# Fitting an antibody to a Bartonella TusA family protein

How can one binder suit a surface that mixes greasy side chains, exposed backbone and charges of both signs? That is the problem posed by this site on a Bartonella sulfurtransferase of the TusA family, where strands and loops lie beside a lysine-rich helix. Every structure and outcome here reflects a computer prediction, not a laboratory measurement.

Target sequence: MRRLLRRQANHKQRNRSGNYLVVEKSFIYDLCGLKCPLVLLKARKKRHLLPNNITLVILSDDPLAPLDIANYCQHNNYDFKKRLENHIHHLFIIPRQNT

Starting antibody Fv: VH: EVQLVESGGGLVKPGGSLKLSCTASGFTFSSSSMSWVRQTPEKRLEWVAFITASGSLTYYPDTVKGRFTISRDNAENTLYLQMSSLKSEDTAIYYCARNRMQLFQYWGLGTTLTVSS VL: DIQMTQSPSSLSASLGGRVTITCKASQDISGEVAWYQHKPGKGPRLLIHYASTLQPGIPSRFSGSGSGRDYSFSISNLEPEDVATYYCLQNSLGYSFGAGTKLELK

Predicted starting complex, target first:
């Protein structure tokens, strides 16, 4: 886990005011080729395995995945971000860091 | 038919640099995540780099982080691995692989890097 | 890091026979295991993913099973084309390959 988490760290995110967030750690989970609800089920299981300081990035080519993952984030109090790049959805399940 | 053809391997001294290439055909390269995976002389397989389809995210194990850079040119259907500060333990056959479902689904034939004084 | 301990390192079996190769993960990987075949001069070939799901075009005499930390791969009705080195891969947290099993025919 620790080596994987370091391997997937080192991207930066910028809030709307131009302030830099602390470098986020992330884990990428490539679920391309799978259809919902299996995409959601696997994403949820992986989220529970990962620490709360790790962003889970789901890659999916299923058009239903953004809706399913957005609903999952809403019901579980995760922040959600999405990007469509080269026909692949990048769905960010971001733990809230308010402690 | 999916084809991945690696090139650019050779003999390099420790501390040297080398850039590997992989040309892809038979699938939509620009919509596929890609990896480099190597086989050591002891026949062990090791993942060494990952890149998303657009190139927006890249990942490396600690053993190569800071020394290896994966990149891609989607217009030329080509994947690259820039290697620097090479060590004897980097000696291996390097495979280009197409990722799908968090797996290395298709592999090339490999290109050999030898790091020796 | 998740270590995959693959056994045996080599084995020899008769045509038409059955062999079983095992991999044990250092922690629970929830079935996120794949099995590869590797022949000299070629890239590895994916046979099985998610512990037991056969890739399209792979003969049904190949099979996989297991859960938690313990996974098995079997070939029944061995054919000459099955001479190869076989690797397990965990893809639950990063990528870790087993050390490989070299299969030979008697």
């Amino acid at each position: 886990m620790r080596r994987l988490l370091r391997r997937q760290a080192n991207h930066k995110q910028r809030n709307r005011s131009g302030n830099y967030l602390v470098v986020e750690k992330s884990f990428i989970y490539d679920l391309c080729g799978l259809k919902c609800p299996l995409v959601l089920l696997k994403a949820r299981k992986k989220r529970h395995l990962l620490p709360n300081n790790i962003t889970l990035v789901i890659l999916s080519d299923d058009p239903l995945a953004p809706l399913d993952i957005a609903n999952y984030c809403q019901h579980n109090n995760y922040d959600f971000k999405k990007r469509l790049e080269n026909h692949i959805h990048h769905l960010f399940i971001i733990p809230r860091q308010n402690t | 038919e999916v084809q991945l053809v690696e090139s650019g391997g050779g003999l390099v001294k420790p501390g040297g640099s080398l850039k590997l290439s992989c040309t892809a055909s038979g699938f939509t390269f620009s919509s596929s995540s890609m990896s480099w995976v190597r086989q050591t002389p002891e026949k062990r397989l090791e993942w060494v780099a990952f890149i998303t389809a657009s190139g927006s995210l890249t990942y490396y194990p600690d053993t190569v982080k800071g020394r290896f850079t994966i990149s891609r040119d989607n217009a030329e259907n080509t994947l690259y691995l820039q290697m620097s500060s090479l060590k004897s333990e980097d000696t291996a056959i390097y495979y280009c692989a197409r990722n799908r479902m968090q797996l290395f689904q298709y592999w090339g034939l490999g290109t050999t890097l030898t790091v020796s004084s | 890091d998740i270590q995959m301990t693959q056994s045996p390192s080599s084995l020899s079996a008769s045509l038409g026979g059955r062999v079983t190769i095992t991999c044990k993960a250092s922690q629970d990987i929830s079935g996120e295991v794949a099995w590869y075949q590797h022949k000299p001069g070629k890239g590895p070939r994916l046979l099985i993913h998610y512990a037991s799901t056969l890739q399209p075009g792979i003969p049904s005499r190949f099979s996989g099973s297991g859960s938690g930390r313990d996974y098995s791969f079997s070939i029944s009705n061995l054919e000459p084309e099955d001479v190869a080195t076989y690797y397990c891969l965990q893809n639950s947290l990063g990528y870790s390959f087993g050390a490989g099993t070299k299969l030979e025919l008697k």

Binder residues carry HC (heavy chain) or LC (light chain), and residues without a prefix belong to the target. Numbering runs sequentially along each chain. Each mutant is made from the running best, initially the starting antibody, and compared with it.

## The target's strands and their flanks

Problem: Do HC S31K and LC L93W together strengthen or weaken the predicted complex?

Solution: They weaken it. In CDR-H1, HC S31 hydrogen-bonds to the N86 backbone, whereas lysine rests against H87. In CDR-L3, LC L93 touches L4, F27 and L49, and tryptophan adds M1, K46 and L50. The wider contact may not repay the lost hydrogen bond, but neither swap is tested alone.

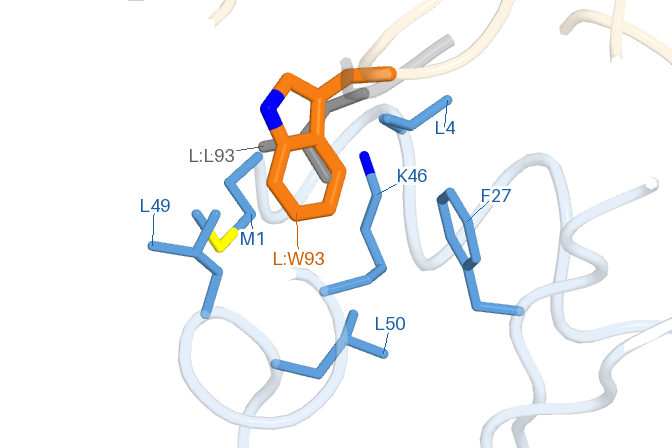
LC L93W with M1, L4, F27, K46, L49 and L50, showing the old side chain in gray, the new in orange and target residues in blue. Only one of the repeated predictions is pictured each time, with dashes for its possible hydrogen bonds; the text goes by what most predictions agree on, which may be fewer bonds.

Problem: Indicate whether HC S54N raises, lowers or preserves predicted binding.

Solution: It lowers it sharply. The serine, in CDR-H2, hydrogen-bonds to E85 on a target strand. With asparagine, the complex cannot be placed reliably, so there are no new contacts to interpret. The longer side chain may fit poorly where a small hydroxyl sits.

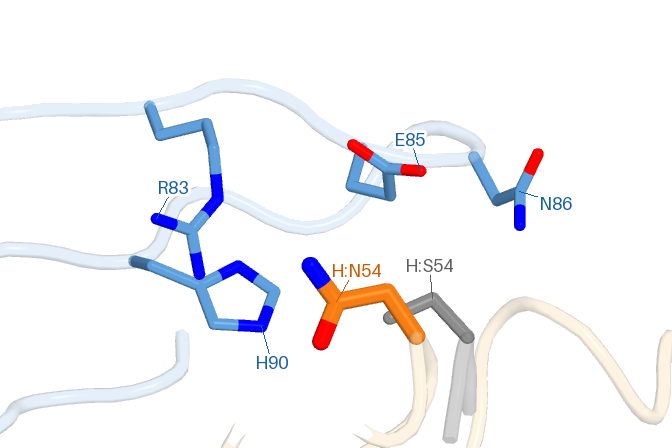
HC S54N with R83, E85, N86 and H90.

Problem: Is the HC F50M mutant expected to keep, gain or lose binding?

Solution: It is likely to lose binding. The CDR-H2 phenylalanine lies against I28, while methionine meets L21 instead. HC S33 gains a hydrogen bond to D30, but HC Y59 loses its bond to S26. A flexible chain seems a poor substitute for a broad ring over this strand.

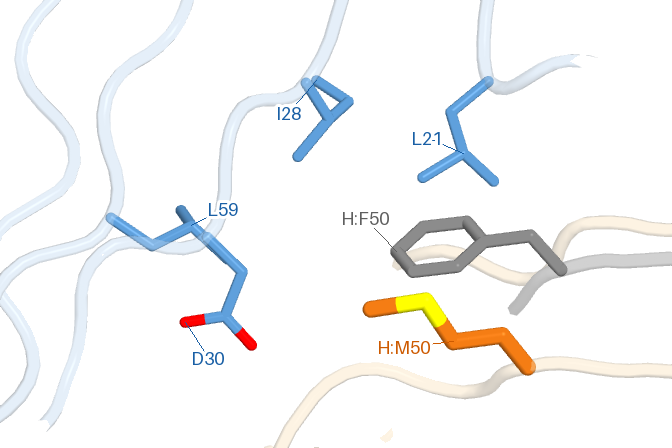
HC F50M with L21, I28, D30 and L59.

## The lysine-rich helix and the I28 strand

Problem: Do LC E32D and LC Y50L strengthen or weaken the modelled complex?

Solution: They weaken it greatly. In CDR-L1, LC E32 hydrogen-bonds to Y29 and forms a salt bridge with K46; the shorter aspartate pairs with K42 instead. In CDR-L2, LC Y50 only grazes K42 and K45, while leucine sits against K42. The bond from HC Y59 to S26 also disappears. Lost acidic reach is a plausible cause, though the leucine may contribute.

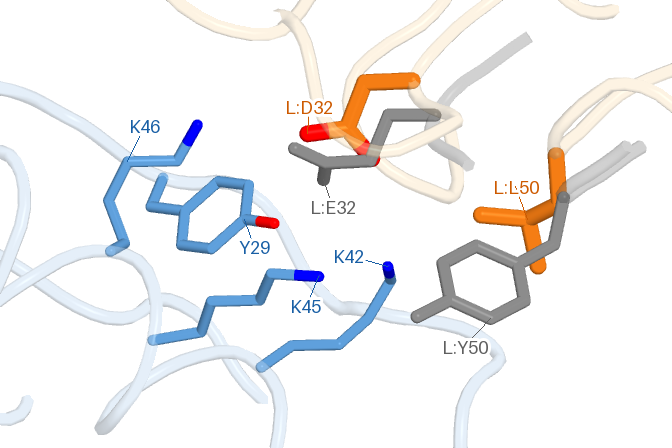
LC E32D and LC Y50L with Y29, K42, K45 and K46.

Problem: Does HC F50V raise, lower or preserve predicted binding?

Solution: It lowers it. Valine gives up the ring's contact with I28 and finds no lasting partner. The pose moves, and HC Y59 again loses S26. Taken with methionine, this suggests that the position needs size and shape as well as hydrophobicity.

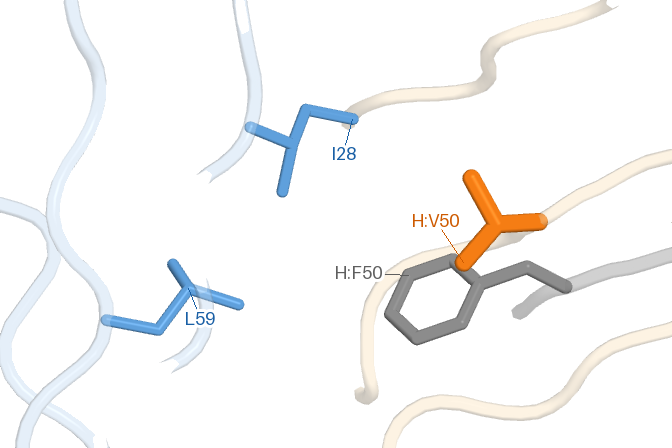
HC F50V with I28 and L59.

## CDR-H2, CDR-H1 and CDR-L3

Problem: Should the HC T58I mutant be expected to keep, gain or lose binding?

Solution: It is likely to gain binding, and it becomes the running best. Neither threonine nor isoleucine at this CDR-H2 position touches the target consistently, so contacts do not explain the gain. Isoleucine keeps the branched shape without the hydroxyl and might help support the loop.

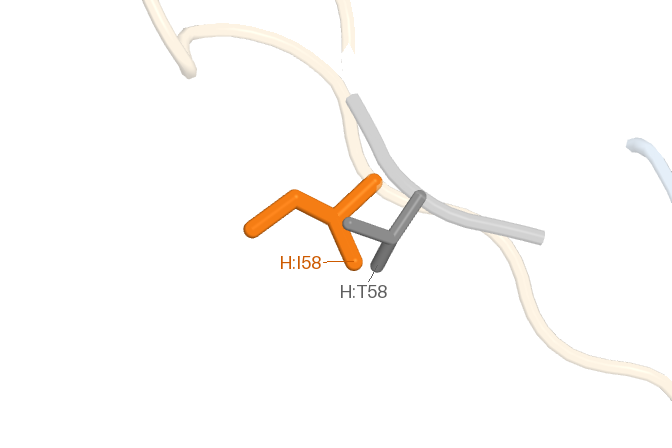
HC T58I, with no target residue near enough to draw.

Problem: Does HC S31T strengthen or weaken the predicted complex?

Solution: It does neither, and the running best stays. Serine's hydrogen bond to the N86 backbone gives way to threonine's faint contact with N86, H87 and I88. That bond therefore seems dispensable, at least when the replacement is small.

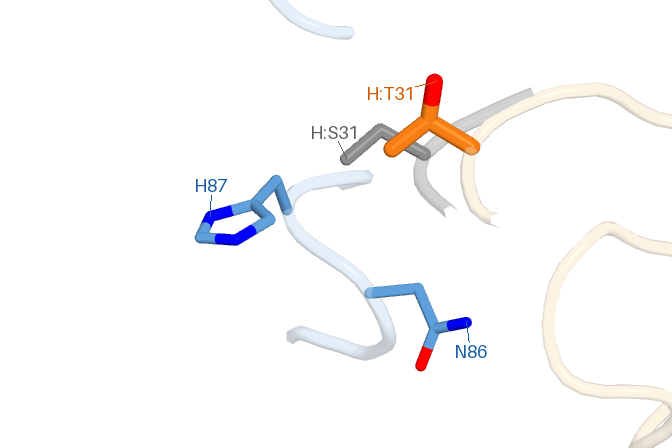
HC S31T with N86 and H87.

Problem: Indicate whether LC Y95W raises, lowers or preserves computed binding.

Solution: It raises it, and the swap joins HC T58I in the running best. Neither ring at this CDR-L3 position makes a stable target contact, leaving the gain unexplained. The larger indole may improve packing within the antibody.

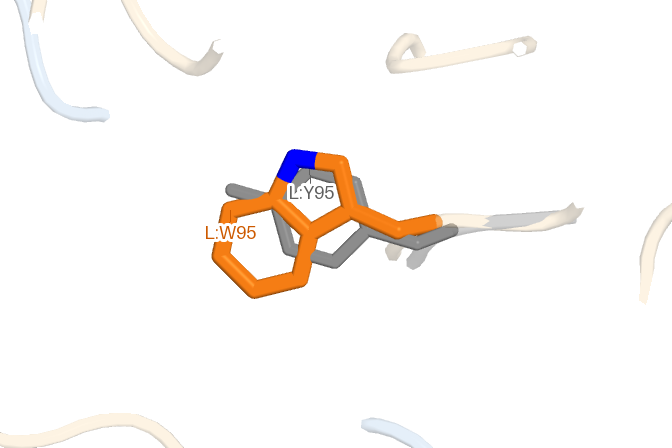
LC Y95W, with the old binder overlaid on the new pose and no target residue near enough to draw.

## The C32 loop, the helix and the strands

Problem: Is a mutant with HC R100G and LC E32D expected to keep, gain or lose binding?

Solution: It is likely to lose a great deal. The CDR-H3 arginine lies against C32, whereas glycine merely brushes D30 and C32. The LC aspartate retains the K46 salt bridge but loses Y29. The pose changes, adding contact between HC S31 and I88 and a backbone hydrogen bond between HC M101 and D30. Lost arginine packing, a looser loop or the shorter acid could each be responsible.

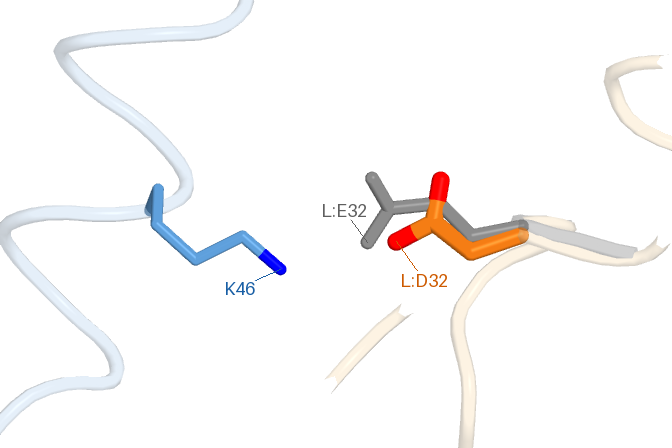
LC E32D with K46, the old binder overlaid on the new pose.

Problem: Does HC L57I strengthen or weaken the modelled complex?

Solution: It weakens it. Both side chains touch I28 from CDR-H2, but with isoleucine the pose moves and HC S54 no longer nestles against E85. Branching closer to the backbone may nudge the loop out of position.

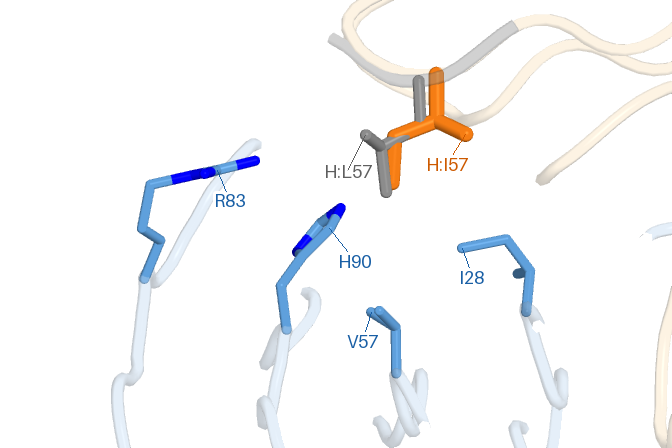
HC L57I with I28, V57, R83 and H90.

Problem: Does HC S54Y raise, lower or preserve predicted binding?

Solution: It lowers it severely. Serine both touches and hydrogen-bonds to E85. Tyrosine lies against E85 and N86 without that bond, the pose shifts, and HC S56 loses its own bond to E85. The ring probably crowds out a close polar fit.

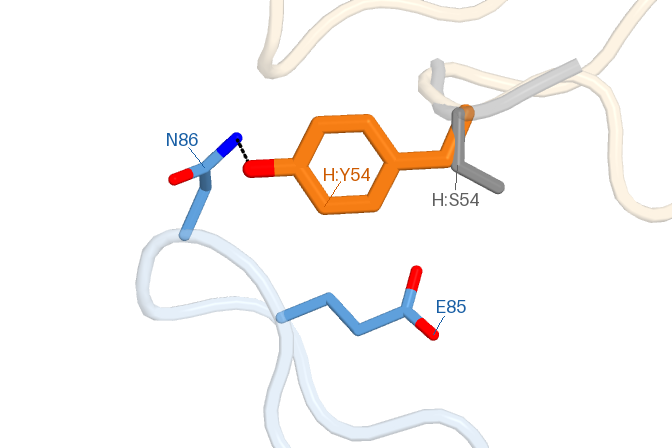
HC S54Y with E85 and N86, the old binder overlaid on the new pose.

Problem: With HC S31T and HC T52V together, is binding expected to hold, rise or fall?

Solution: It is likely to rise, and both swaps enter the running best. In an adjusted pose, HC T31 rests on H87 in place of serine's bond to the N86 backbone. In CDR-H2, valine keeps threonine's contact with L59, offering a methyl instead of a hydroxyl to that nonpolar partner. HC S31T alone was neutral on an earlier background, which points toward the valine, but the two may cooperate.

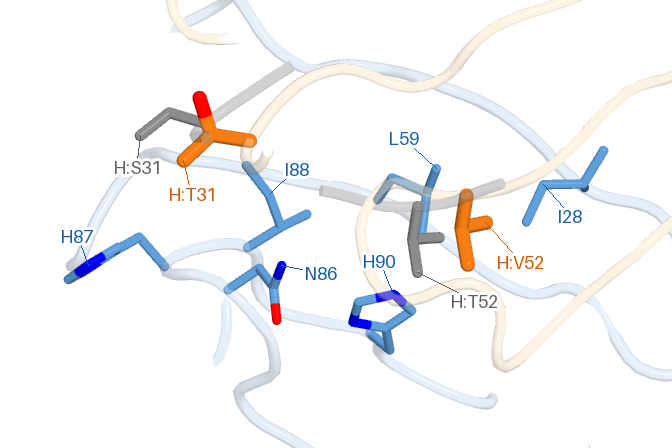
HC S31T and HC T52V with I28, L59, N86, H87, I88 and H90.

Problem: Does HC G55R strengthen or weaken the predicted complex?

Solution: It weakens it greatly. Neither residue holds a target contact, but the pose changes, bringing HC A53 against N86 and HC L57 against I28. These contacts do not explain the loss. Glycine may permit a CDR-H2 turn that arginine strains.

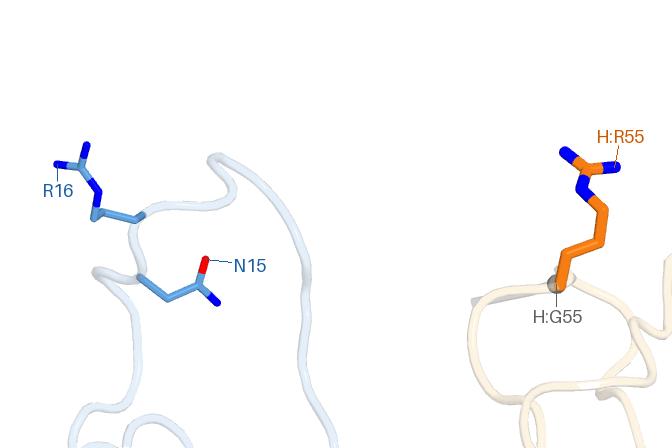
HC G55R with N15 and R16.

## The helix and the E85 region

Problem: Indicate whether LC S30R and LC Y50R raise, lower or preserve modelled binding.

Solution: They lower it steeply. In CDR-L1, LC S30 grazes K45, while arginine reaches L49. At LC position 50, both residues only skim K42. The pose moves, HC R100 leaves C32, and LC S92 loses a hydrogen bond to K46. Added positive charge beside the lysines is a likely liability, although the swaps cannot be judged separately.

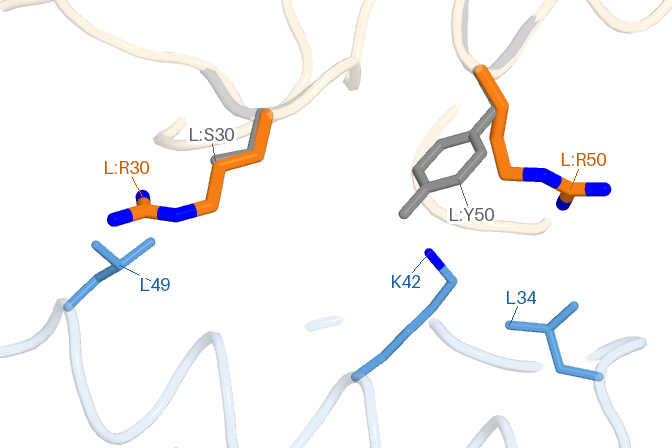
LC S30R and LC Y50R with L34, K42 and L49, the old binder overlaid on the new pose.

Problem: On the current running best, is HC S54N expected to keep, gain or lose binding?

Solution: It is likely to lose heavily again. This time asparagine keeps serine's packing and hydrogen bond with E85, but the pose moves. HC S56 loses its bond to E85 and HC Y59 its bond to S26, while HC T31 gains contact with N86 and I88, and HC L57 with I28. As with tyrosine, extra bulk seems to disturb the neighbours.

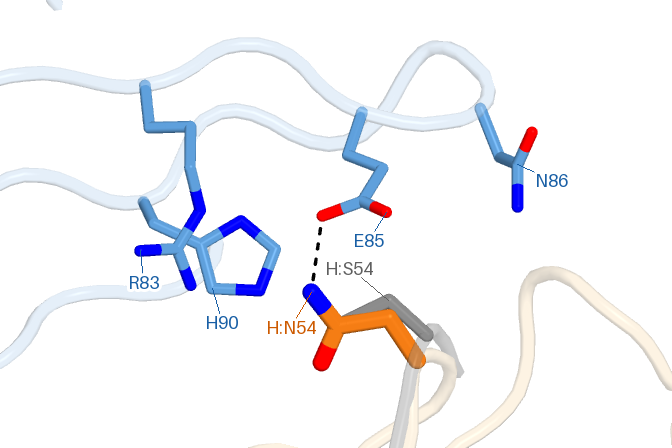
HC S54N with R83, E85, N86 and H90.

Problem: Does HC V52K strengthen or weaken the computed complex?

Solution: It weakens it drastically. Valine sits against L59, whereas the lysine mutant yields no trustworthy pose. A long, charged side chain probably cannot fit a spot that accepts compact threonine or valine.

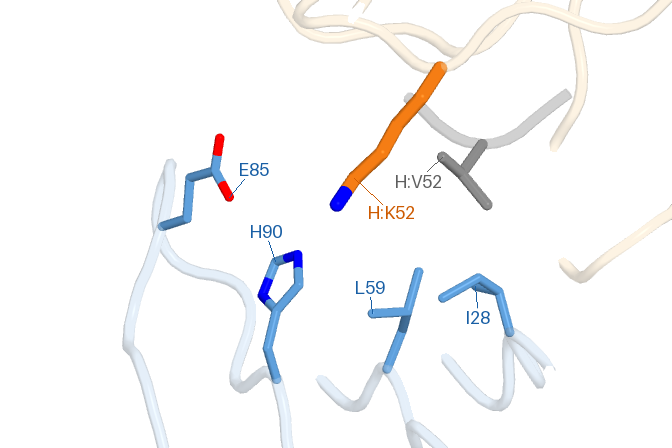
HC V52K with I28, L59, E85 and H90.

## What this target wants

The overall best carries HC S31T, HC T52V, HC T58I and LC Y95W. It is predicted to bind far better than the starting antibody, with a confidently modelled interface.

Final sequence: VH: EVQLVESGGGLVKPGGSLKLSCTASGFTFSTSSMSWVRQTPEKRLEWVAFIVASGSLIYYPDTVKGRFTISRDNAENTLYLQMSSLKSEDTAIYYCARNRMQLFQYWGLGTTLTVSS VL: DIQMTQSPSSLSASLGGRVTITCKASQDISGEVAWYQHKPGKGPRLLIHYASTLQPGIPSRFSGSGSGRDYSFSISNLEPEDVATYYCLQNSLGWSFGAGTKLELK

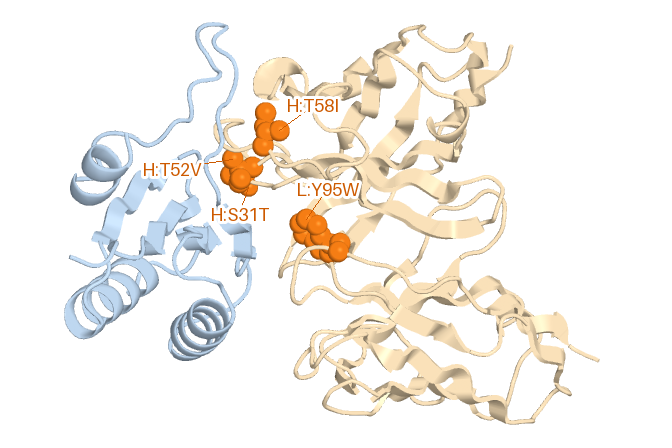
The whole final complex, with the target pale blue, the binder pale orange and side chains that differ from the start as orange spheres.

On the strands, the predictions favor an aromatic HC F50 over I28, a compact nonpolar HC V52 against L59, and small hydroxyls at HC S54 and HC S56 for E85. HC Y59 adds a hydrogen bond to S26, and HC T31 meets H87.

CDR-H3 anchors the modelled complex, although none of its positions is tested alone. HC R100 touches C32 and pairs with D61, HC M101 bonds to the C32 backbone and covers L34, and HC Q102 bonds to the backbone of I28 and D30. On the light-chain side, the favored design keeps the long acid LC E32 for Y29 and K46, LC S92 for K46, and LC L93 against F27. Hydrophobic HC I58 and LC W95 appear to help indirectly.

The predictions argue against enlarging HC S54, replacing HC F50 with methionine or valine, changing HC L57 to isoleucine, and putting long cations at HC positions 52 or 55. On evidence from paired swaps only, they also discourage shortening LC E32, removing the HC R100 side chain, and facing the target's lysines with arginines.